# Editing a nanobody against a phage tail terminator

The target is the tail terminator of an unclassified Cheoctovirus, or possibly one domain of that protein.

Target sequence: MSGDPLPHRVVRRVDGRDVPEEGSDSAVVSVHTFAASDEAAENEAELTHQRMLELVVNPLVEIPLGGGVVARIDYARVMMKPVLVEYDDDGHLVRHVGRYEIGVQYI

The binder is a nanobody of 116 residues. Numbering runs sequentially along each chain rather than following an antibody scheme.

Starting nanobody: QVQLQESGGGLVQAGGSLRLSCAASGNLSRFNTAGWYRQAPGKEREFVAGILDGITGAADSVKGRFTISRDNAKNTVYLQMNSLKPEDTAVYYCAASDARTRSPYWGQGTQVTVSS

Co-folded model of the target and the binder:
């Protein structure tokens, strides 16, 4: 939203499929970071990328899915490291986008 | 049954280096995620560094100084620790997950002590 505090992040699932016969699921997520300047946007994007790497490589991560179902990350791929996309029309908002594939196994 | 065994800990002066190893034995056919945690006296266990296939990540406090790597042929994960500081003093634990198990595996820990 245009009134949101900066910097901020938006995470959206943009693809993925369930594989019920294998007891697994995967998602492709885009992580958007926004800031008011080039330097702030680059710093925020790098911080966000490092947080994503920490998440996917952490063997203790368990993802509750509701209904008592828990999943563990068993696959990850950096599809696109955060890159600068075009500024908005008036140049007041600088956006970077990273994209990650994250696979899980139900446990 | 899978067993994780840490080695390489010890006493070192500030500015020195150590290399920790974590060897998996037993029926582990494949690491999924593997990593290192540490716990200093009176503090909670914290993530240090991890590796999943070719992706690595490290906590901010050790980034640039510690490097994680793995040798799939030896079923072993390494933590190269450079430019050690007294604040790095802790018991270092290896942890790993397998997509087919319901819980992570832990090693027993190895003491790292950095003197000033």
């Amino acid at each position: 939203m245009s009134g949101d505090p900066l910097p901020h992040r938006v995470v959206r699932r943009v693809d993925g499929r369930d594989v019920p016969e294998e007891g697994s699921d995967s998602a492709v997520v885009s992580v958007h970071t926004f800031a008011a300047s080039d330097e702030a946007a680059e710093n925020e994007a790098e911080l966000t990328h490092q947080r994503m790497l920490e998440l996917v490589v952490n063997p203790l991560v368990e993802i509750p899915l509701g209904g008592g179902v828990v999943a563990r990350i068993d696959y990850a791929r950096v599809m696109m490291k955060p890159v600068l996309v075009e500024y908005d029309d008036d140049g007041h908002l600088v956006r970077h986008v990273g994209r990650y594939e994250i696979g899980v196994q139900y446990i | 049954q899978v067993q994780l065994q840490e080695s390489g800990g010890g006493l070192v002066q500030a500015g020195g280096s150590l290399r920790l190893s974590c060897a998996a034995s037993g029926n582990l056919s494949r690491f999924n995620t593997a990593g290192w945690y540490r716990q200093a006296p009176g503090k909670e266990r914290e993530f240090v560094a991890g590796i999943l296939d070719g992706i690595t990540g490290a906590a901010d406090s050790v980034k640039g100084r510690f490097t994680i790597s793995r040798d799939n042929a030896k079923n072993t994960v390494y933590l190269q620790m450079n430019s050690l500081k007294p604040e790095d003093t802790a018991v270092y634990y290896c942890a790993a997950s397998d997509a087919r198990t319901r819980s992570p595996y832990w090693g027993q820990g190895t003491q790292v002590t950095v003197s000033s």

The site on the target spans a helix carrying Q50, L53, E54, V56 and V57, the loop from N58 to L60, and strand residues R72 to V78 and Q105. It mixes exposed hydrophobic side chains with charges and backbone groups that can form hydrogen bonds.

All structures and binding outcomes here come from computation, not experiment. Each candidate edits the current lead, initially the starting nanobody, and is compared with it.

## Candidate 1: T33S, L52Y and T101V

The binder's T33, in CDR1, rests against target V57 and P59. Its L52, in CDR2, meets target V57, Y75 and A76, while the backbone of T101, in CDR3, hydrogen-bonds to target R72.

The candidate ranks lower, and no binding pose is predicted with confidence. Tyrosine may fit poorly in the leucine's place, but the three edits cannot be separated.

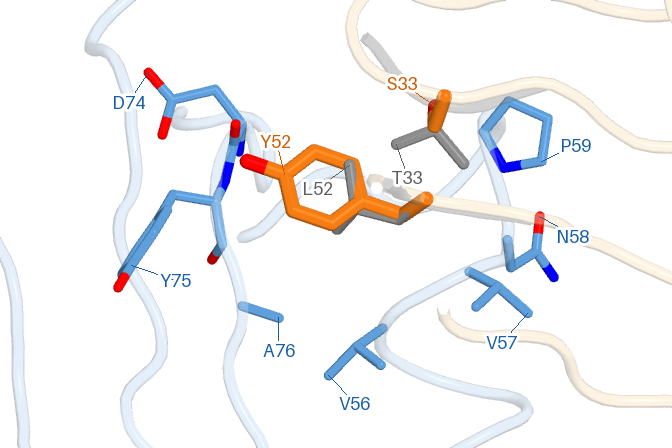
L52Y and T33S overlaid on the earlier pose near target V57, P59 and Y75, with old side chains gray, new ones orange and target residues blue. Each close-up shows one of several predicted models, with close polar atoms joined by dashes; the text goes by what most predictions agree on, which may be fewer bonds.

## Candidate 2: S97R

S97, in the binder's CDR3, lies against target P59.

Predicted affinity increases, making this the current lead. The arginine keeps the P59 contact, reaches target R72 and D74, and hydrogen-bonds to the backbone of target I73. Binder I55 and A95 also gain contacts with target V56 and L60, respectively. The added reach probably outweighs the cost of placing a positive charge near R72.

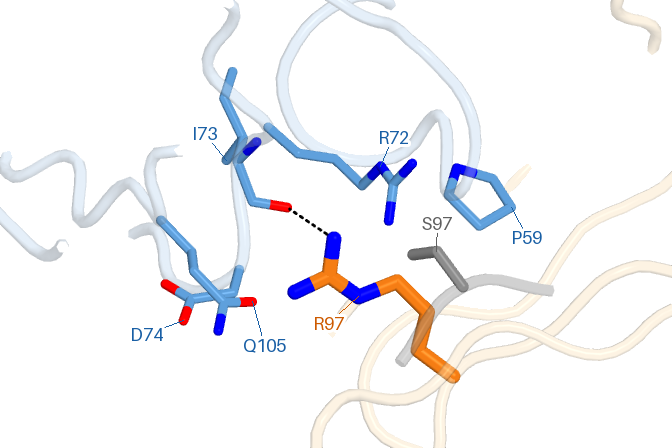
S97R beside target P59, R72, I73 and D74.

## Candidate 3: T33S, A58S and A96Y

Binder T33 contacts target V57 and P59. A58 in CDR2 only grazes target E54, as A96 in CDR3 does target P59.

This is expected to be a much weaker binder, with no reliable pose. The tyrosine adds the most bulk and might disturb CDR3, though either serine could contribute.

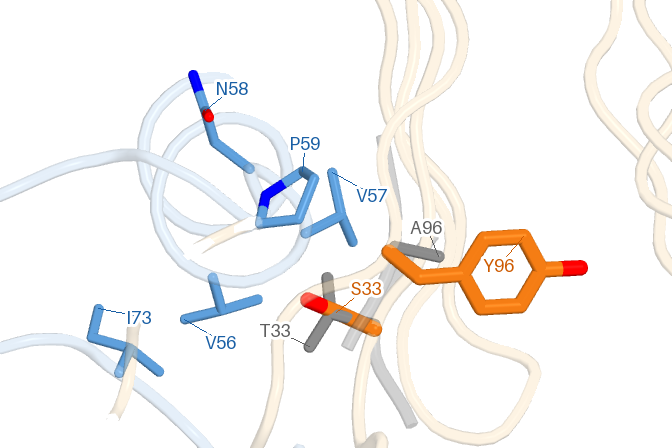
T33S and A96Y overlaid on the earlier pose near target V57, N58 and P59.

## Candidate 4: N32Y and A58K

N32, in the binder's CDR1, hydrogen-bonds to the backbone of target D74. Binder A58 sits at the fringe of target E54.

The modelled interface deteriorates. Y32 leans on target Y75 and bonds to the backbone of A76 instead, while K58 forms no salt bridge with E54. Binder L52 loses target V57 and Y75, and I55 loses target V56, suggesting that the new contacts cost more in CDR2 packing than they return.

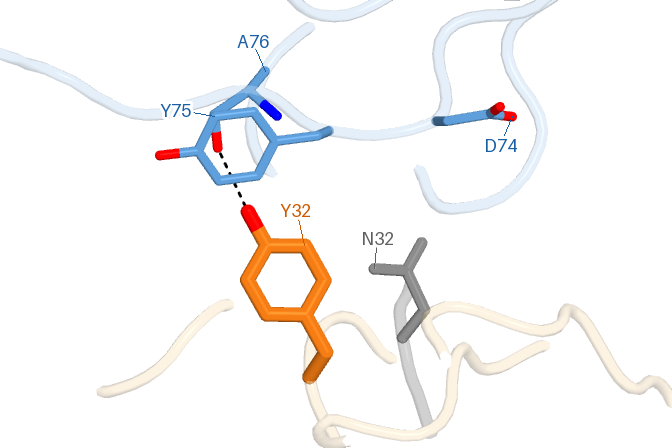
N32Y beside target D74, Y75 and A76.

## Candidate 5: G50D, R97S and R102K

Binder G50, in CDR2, brushes target V57. R97 spans target P59 and R72 to D74, and R102, also in CDR3, now forms a salt bridge with target D74.

The candidate ranks far lower, and its placement is uncertain. Returning to serine undoes an earlier gain, and aspartate beside a hydrophobic valine is plausibly a further cost.

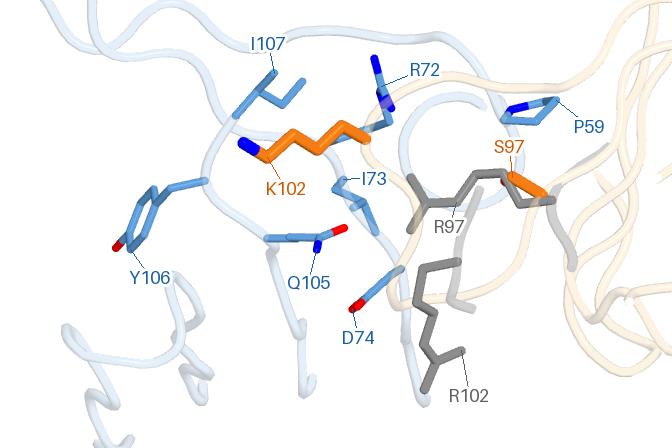
R97S and R102K overlaid on the earlier pose near target R72, D74 and Q105.

## Candidate 6: I55Y and R97M

I55, in the binder's CDR2, nestles among target L53, V56, V57 and A76. Binder R97 contacts target P59, R72 and D74 and bonds to the I73 backbone.

Predicted affinity is essentially unchanged, so the current lead stays. The pose shifts: Y55 meets target H49, L53 and V78, M97 meets target L60 and D74, and binder N32 trades the target's D74 backbone for that of A76. One set of contacts seems to replace another of similar value.

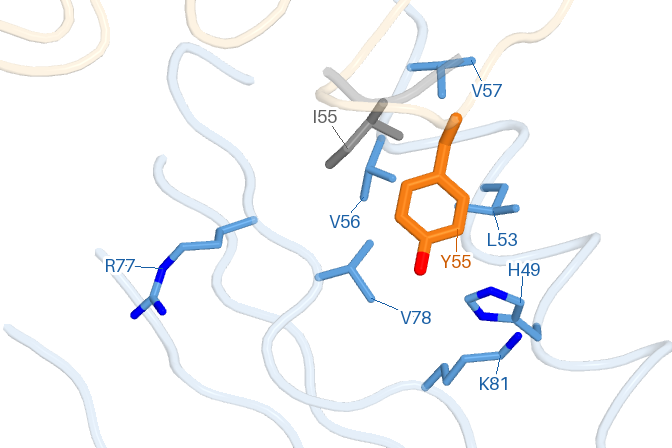
I55Y with target H49, L53, V57 and V78.

## Candidate 7: A34M

A34, in the binder's CDR1, makes only glancing contact with target V57 and P59.

Predicted affinity decreases, and the complex has no dependable pose. This position usually faces into a nanobody's core, so methionine may disturb the support beneath CDR1.

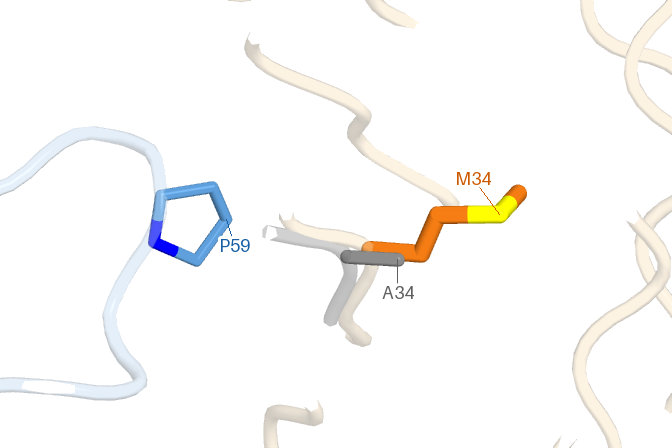
A34M overlaid on the earlier pose near target P59.

## Candidate 8: G35D and A58G

Binder G35, at the end of CDR1, skims target P59, and binder A58 skims target E54.

The modelled interface deteriorates sharply, leaving no trustworthy pose. A charge beside the proline could be hard to bury, and the new glycine could loosen CDR2.

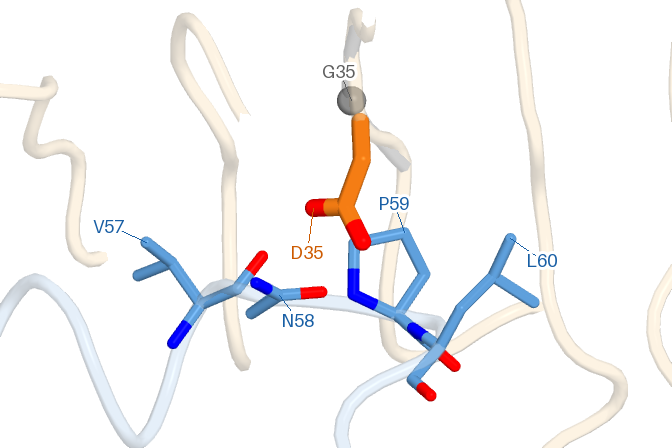
G35D overlaid on the earlier pose near target V57, P59 and L60.

## Candidate 9: L52V, G57T and R97S

Binder L52 lies against target V57, Y75 and A76, and binder G57, in CDR2, just reaches target V57. R97 stretches from target P59 to R72 and D74.

A far weaker binder is predicted, without a settled pose. Shortening both 52 and 97 probably sacrifices contact; the threonine's own effect is unknown.

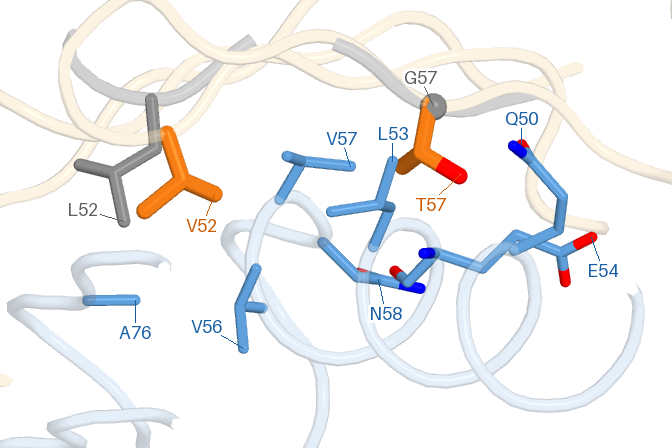
L52V and G57T overlaid on the earlier pose near target L53, V57 and A76.

## Candidate 10: D53G

D53, in the binder's CDR2, has no consistent contact with the target.

The candidate ranks lower and cannot be placed confidently. Contacts do not explain this, though added flexibility in CDR2 might.

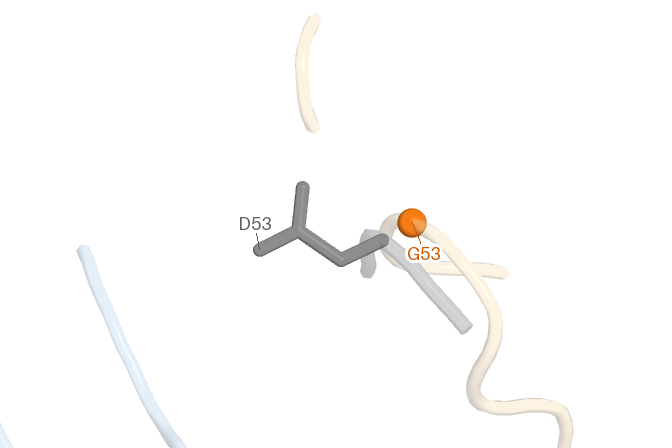
D53G, with no target residue close enough to be drawn.

## Candidate 11: G50L

Binder G50 has no side chain and only lightly touches target V57.

Predicted affinity falls steeply, and no convincing pose emerges. Leucine would suit valine chemically, so the likely problem is room: glycine may be what lets the target helix approach so closely.

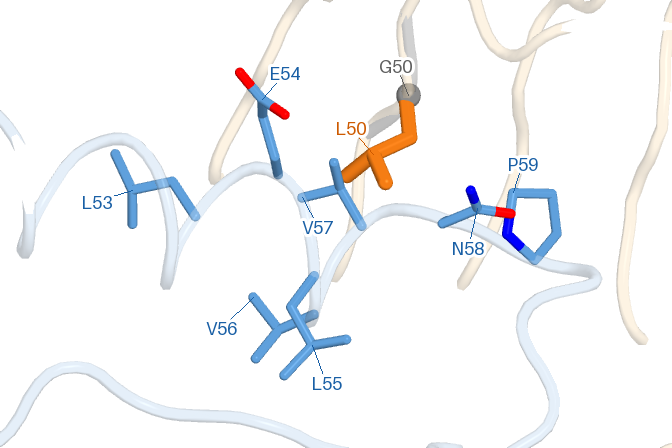
G50L overlaid on the earlier pose near target V56, V57 and N58.

## Candidate 12: G57A and R97L

Binder G57 grazes target V57. R97 contacts target P59 and D74, bonds to the I73 backbone, and sits near the like charge of target R72.

The modelled interface improves, and both edits enter the current lead. A57 fits against target L53 and E54. L97 gives up D74 and the hydrogen bond but retains P59 and R72 without the charge repulsion. Either the added methyl group or the neutral side chain could account for the gain.

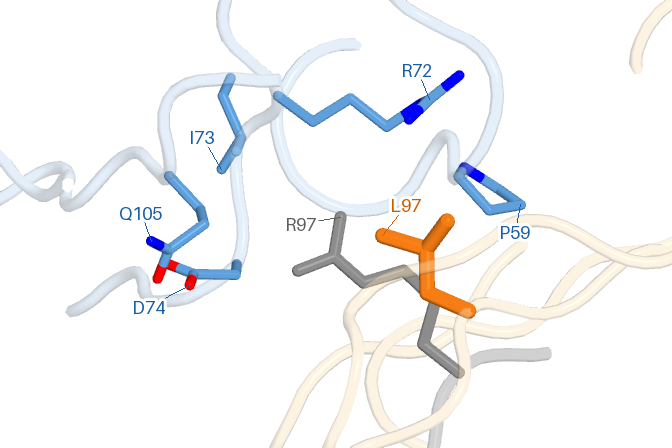
R97L beside target P59, R72 and D74.

## Candidate 13: N32R, T33V and A95L

Binder N32 lies against target D74 and bonds to its backbone. T33 meets target V57 and P59, and A95, in CDR3, meets target L60.

This is expected to be a weaker binder. R32 keeps the backbone bond but forms no salt bridge, V33 retains only target P59, and L95 touches both P59 and L60. Binder R102 gains a hydrogen bond to target Q105, but K63 loses its bond to target Q50 and P104 leaves target R72. The added bulk may slightly unseat the interface.

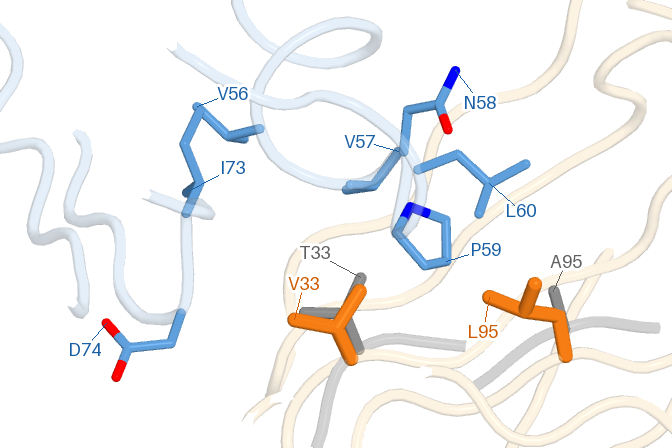
T33V and A95L near target V57, P59 and L60.

## Candidate 14: L52R

In the current lead, binder L52 sits against target V57, D74 and Y75.

The candidate ranks much lower, and its pose is unresolved. With these binder neighbors, a long, charged side chain apparently cannot find an arrangement that replaces leucine's packing.

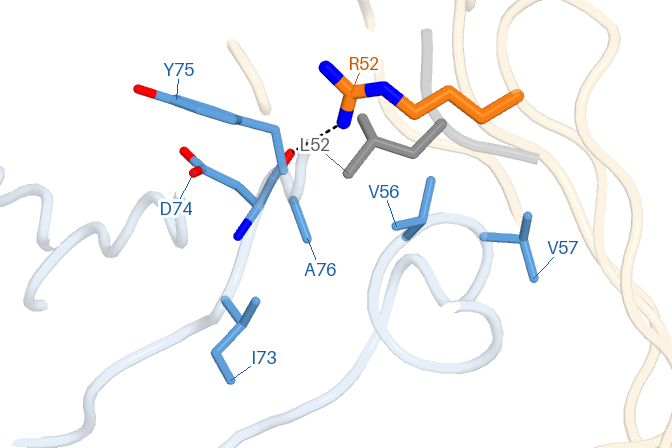
L52R near target V57, I73, D74 and Y75.

## Candidate 15: A34M

This edit returns in a lead that now carries A57 and L97. Binder A34 still only brushes target V57 and P59.

Predicted affinity decreases greatly, again without a reliable pose. Losses in two backgrounds suggest that this position has little room for methionine.

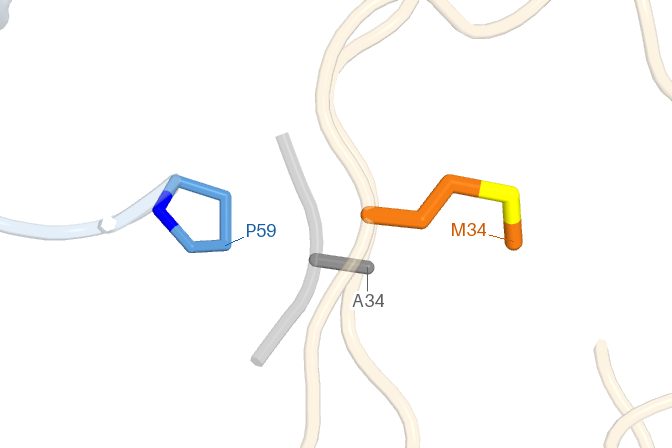
A34M near target P59.

## Candidate 16: G35W, I55N and L97T

Binder G35 grazes target P59, I55 contacts target L53, V56, V57 and A76, and L97 covers target P59 and R72.

The modelled interface deteriorates badly, and no pose is well supported. Tryptophan may crowd the proline, while the other edits put polar groups where hydrophobic packing was.

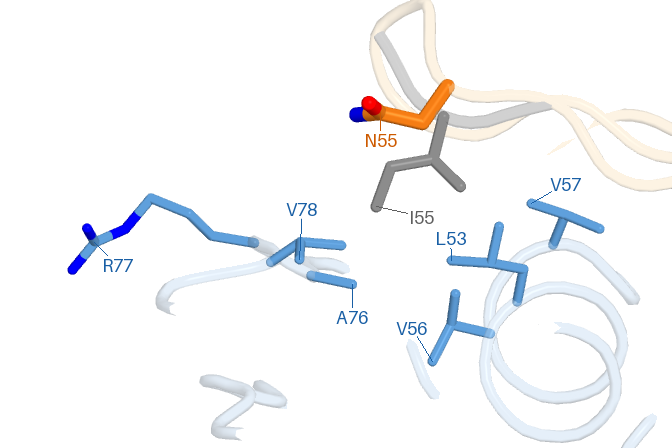
I55N overlaid on the earlier pose near target L53, V56, V57 and A76.

## Candidate 17: G50L, T56I and A59F

All three binder positions are in CDR2 and touch the target helix lightly: G50 at V57, T56 at L53 and V57, and A59 at E54.

The candidate ranks far lower, with an uncertain pose. G50L causes a large predicted loss alone, so little can be learned about the other two edits.

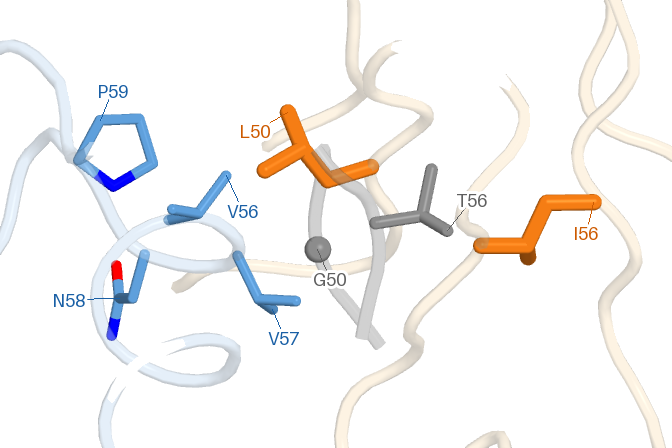
G50L and T56I near target V56, V57 and N58.

## Candidate 18: T33A, L52R and R102M

Binder T33 contacts target V57 and P59, and L52 contacts target V57, D74 and Y75. R102 lies against target Q105 and forms a salt bridge with D74.

The candidate ranks higher and becomes the current lead. A33 keeps only target P59. R52 hydrogen-bonds to the backbones of target V56 and I73 while lying along V57, I73 and Y75. M102 loses the salt bridge but covers target R72, D74 and Q105, and its backbone bonds to R72. Binder N32 gains a hydrogen bond to the D74 side chain, and the backbone of binder A58 gains one to target Q50.

L52R alone causes a large predicted loss, so context matters. Alanine at 33 may open space for the arginine, and removing R102 may ease repulsion, but neither edit is tested separately.

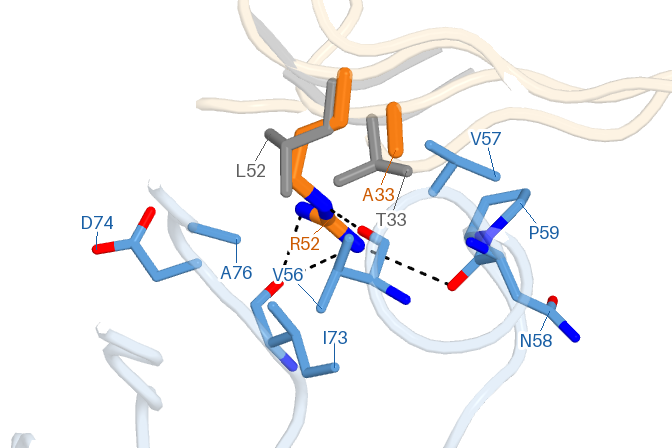
L52R and T33A near target V56, V57, P59 and I73.

## The final design

Candidate 18 is the best overall, differing from the start by T33A, L52R, G57A, S97L and R102M. It ranks far higher than the starting nanobody, although its predicted interface is only moderately confident.

Final nanobody: QVQLQESGGGLVQAGGSLRLSCAASGNLSRFNAAGWYRQAPGKEREFVAGIRDGITAAADSVKGRFTISRDNAKNTVYLQMNSLKPEDTAVYYCAALDARTMSPYWGQGTQVTVSS

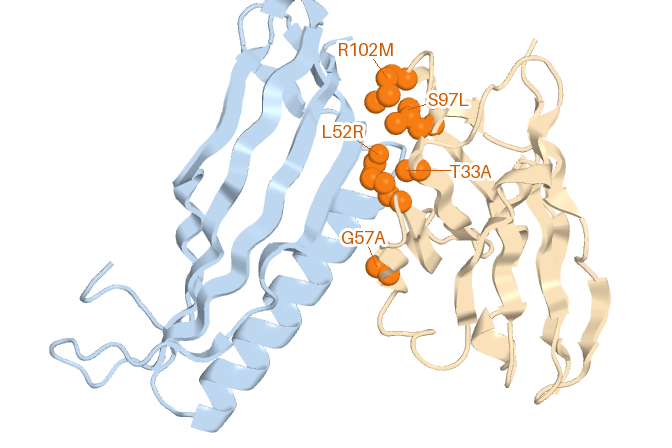
The final complex, with the target pale blue, the binder pale orange and side chains that differ from the start as orange spheres.

## What this target wants from a binder

The predictions favor hydrophobic cover for the target's helix and loop. Binder F47, I55 and A57 meet the helix around L53 to V57, while A33, Y37, A95, L97 and W106 surround target P59 and L60. At binder position 97, leucine or arginine is favored over serine, probably because both reach from target P59 to R72.

Hydrogen bonds frame this packing: binder N32 to target D74, Y37 to target N58, and K63 and the A58 backbone to target Q50. Arginine at binder 52 can bridge the target's helix and strand through their backbones, but is favored only alongside A33 and M102. In that combination, a neutral side chain at 102 covers target R72, D74 and Q105 without needing a salt bridge.

The predictions also favor keeping binder A34, G50 and D53, and probably G35. Avoid bulk at 34 and 50, glycine at 53 and, on less direct evidence, bulk or charge at 35. On this surface, a residue that makes little contact does not necessarily have room to grow.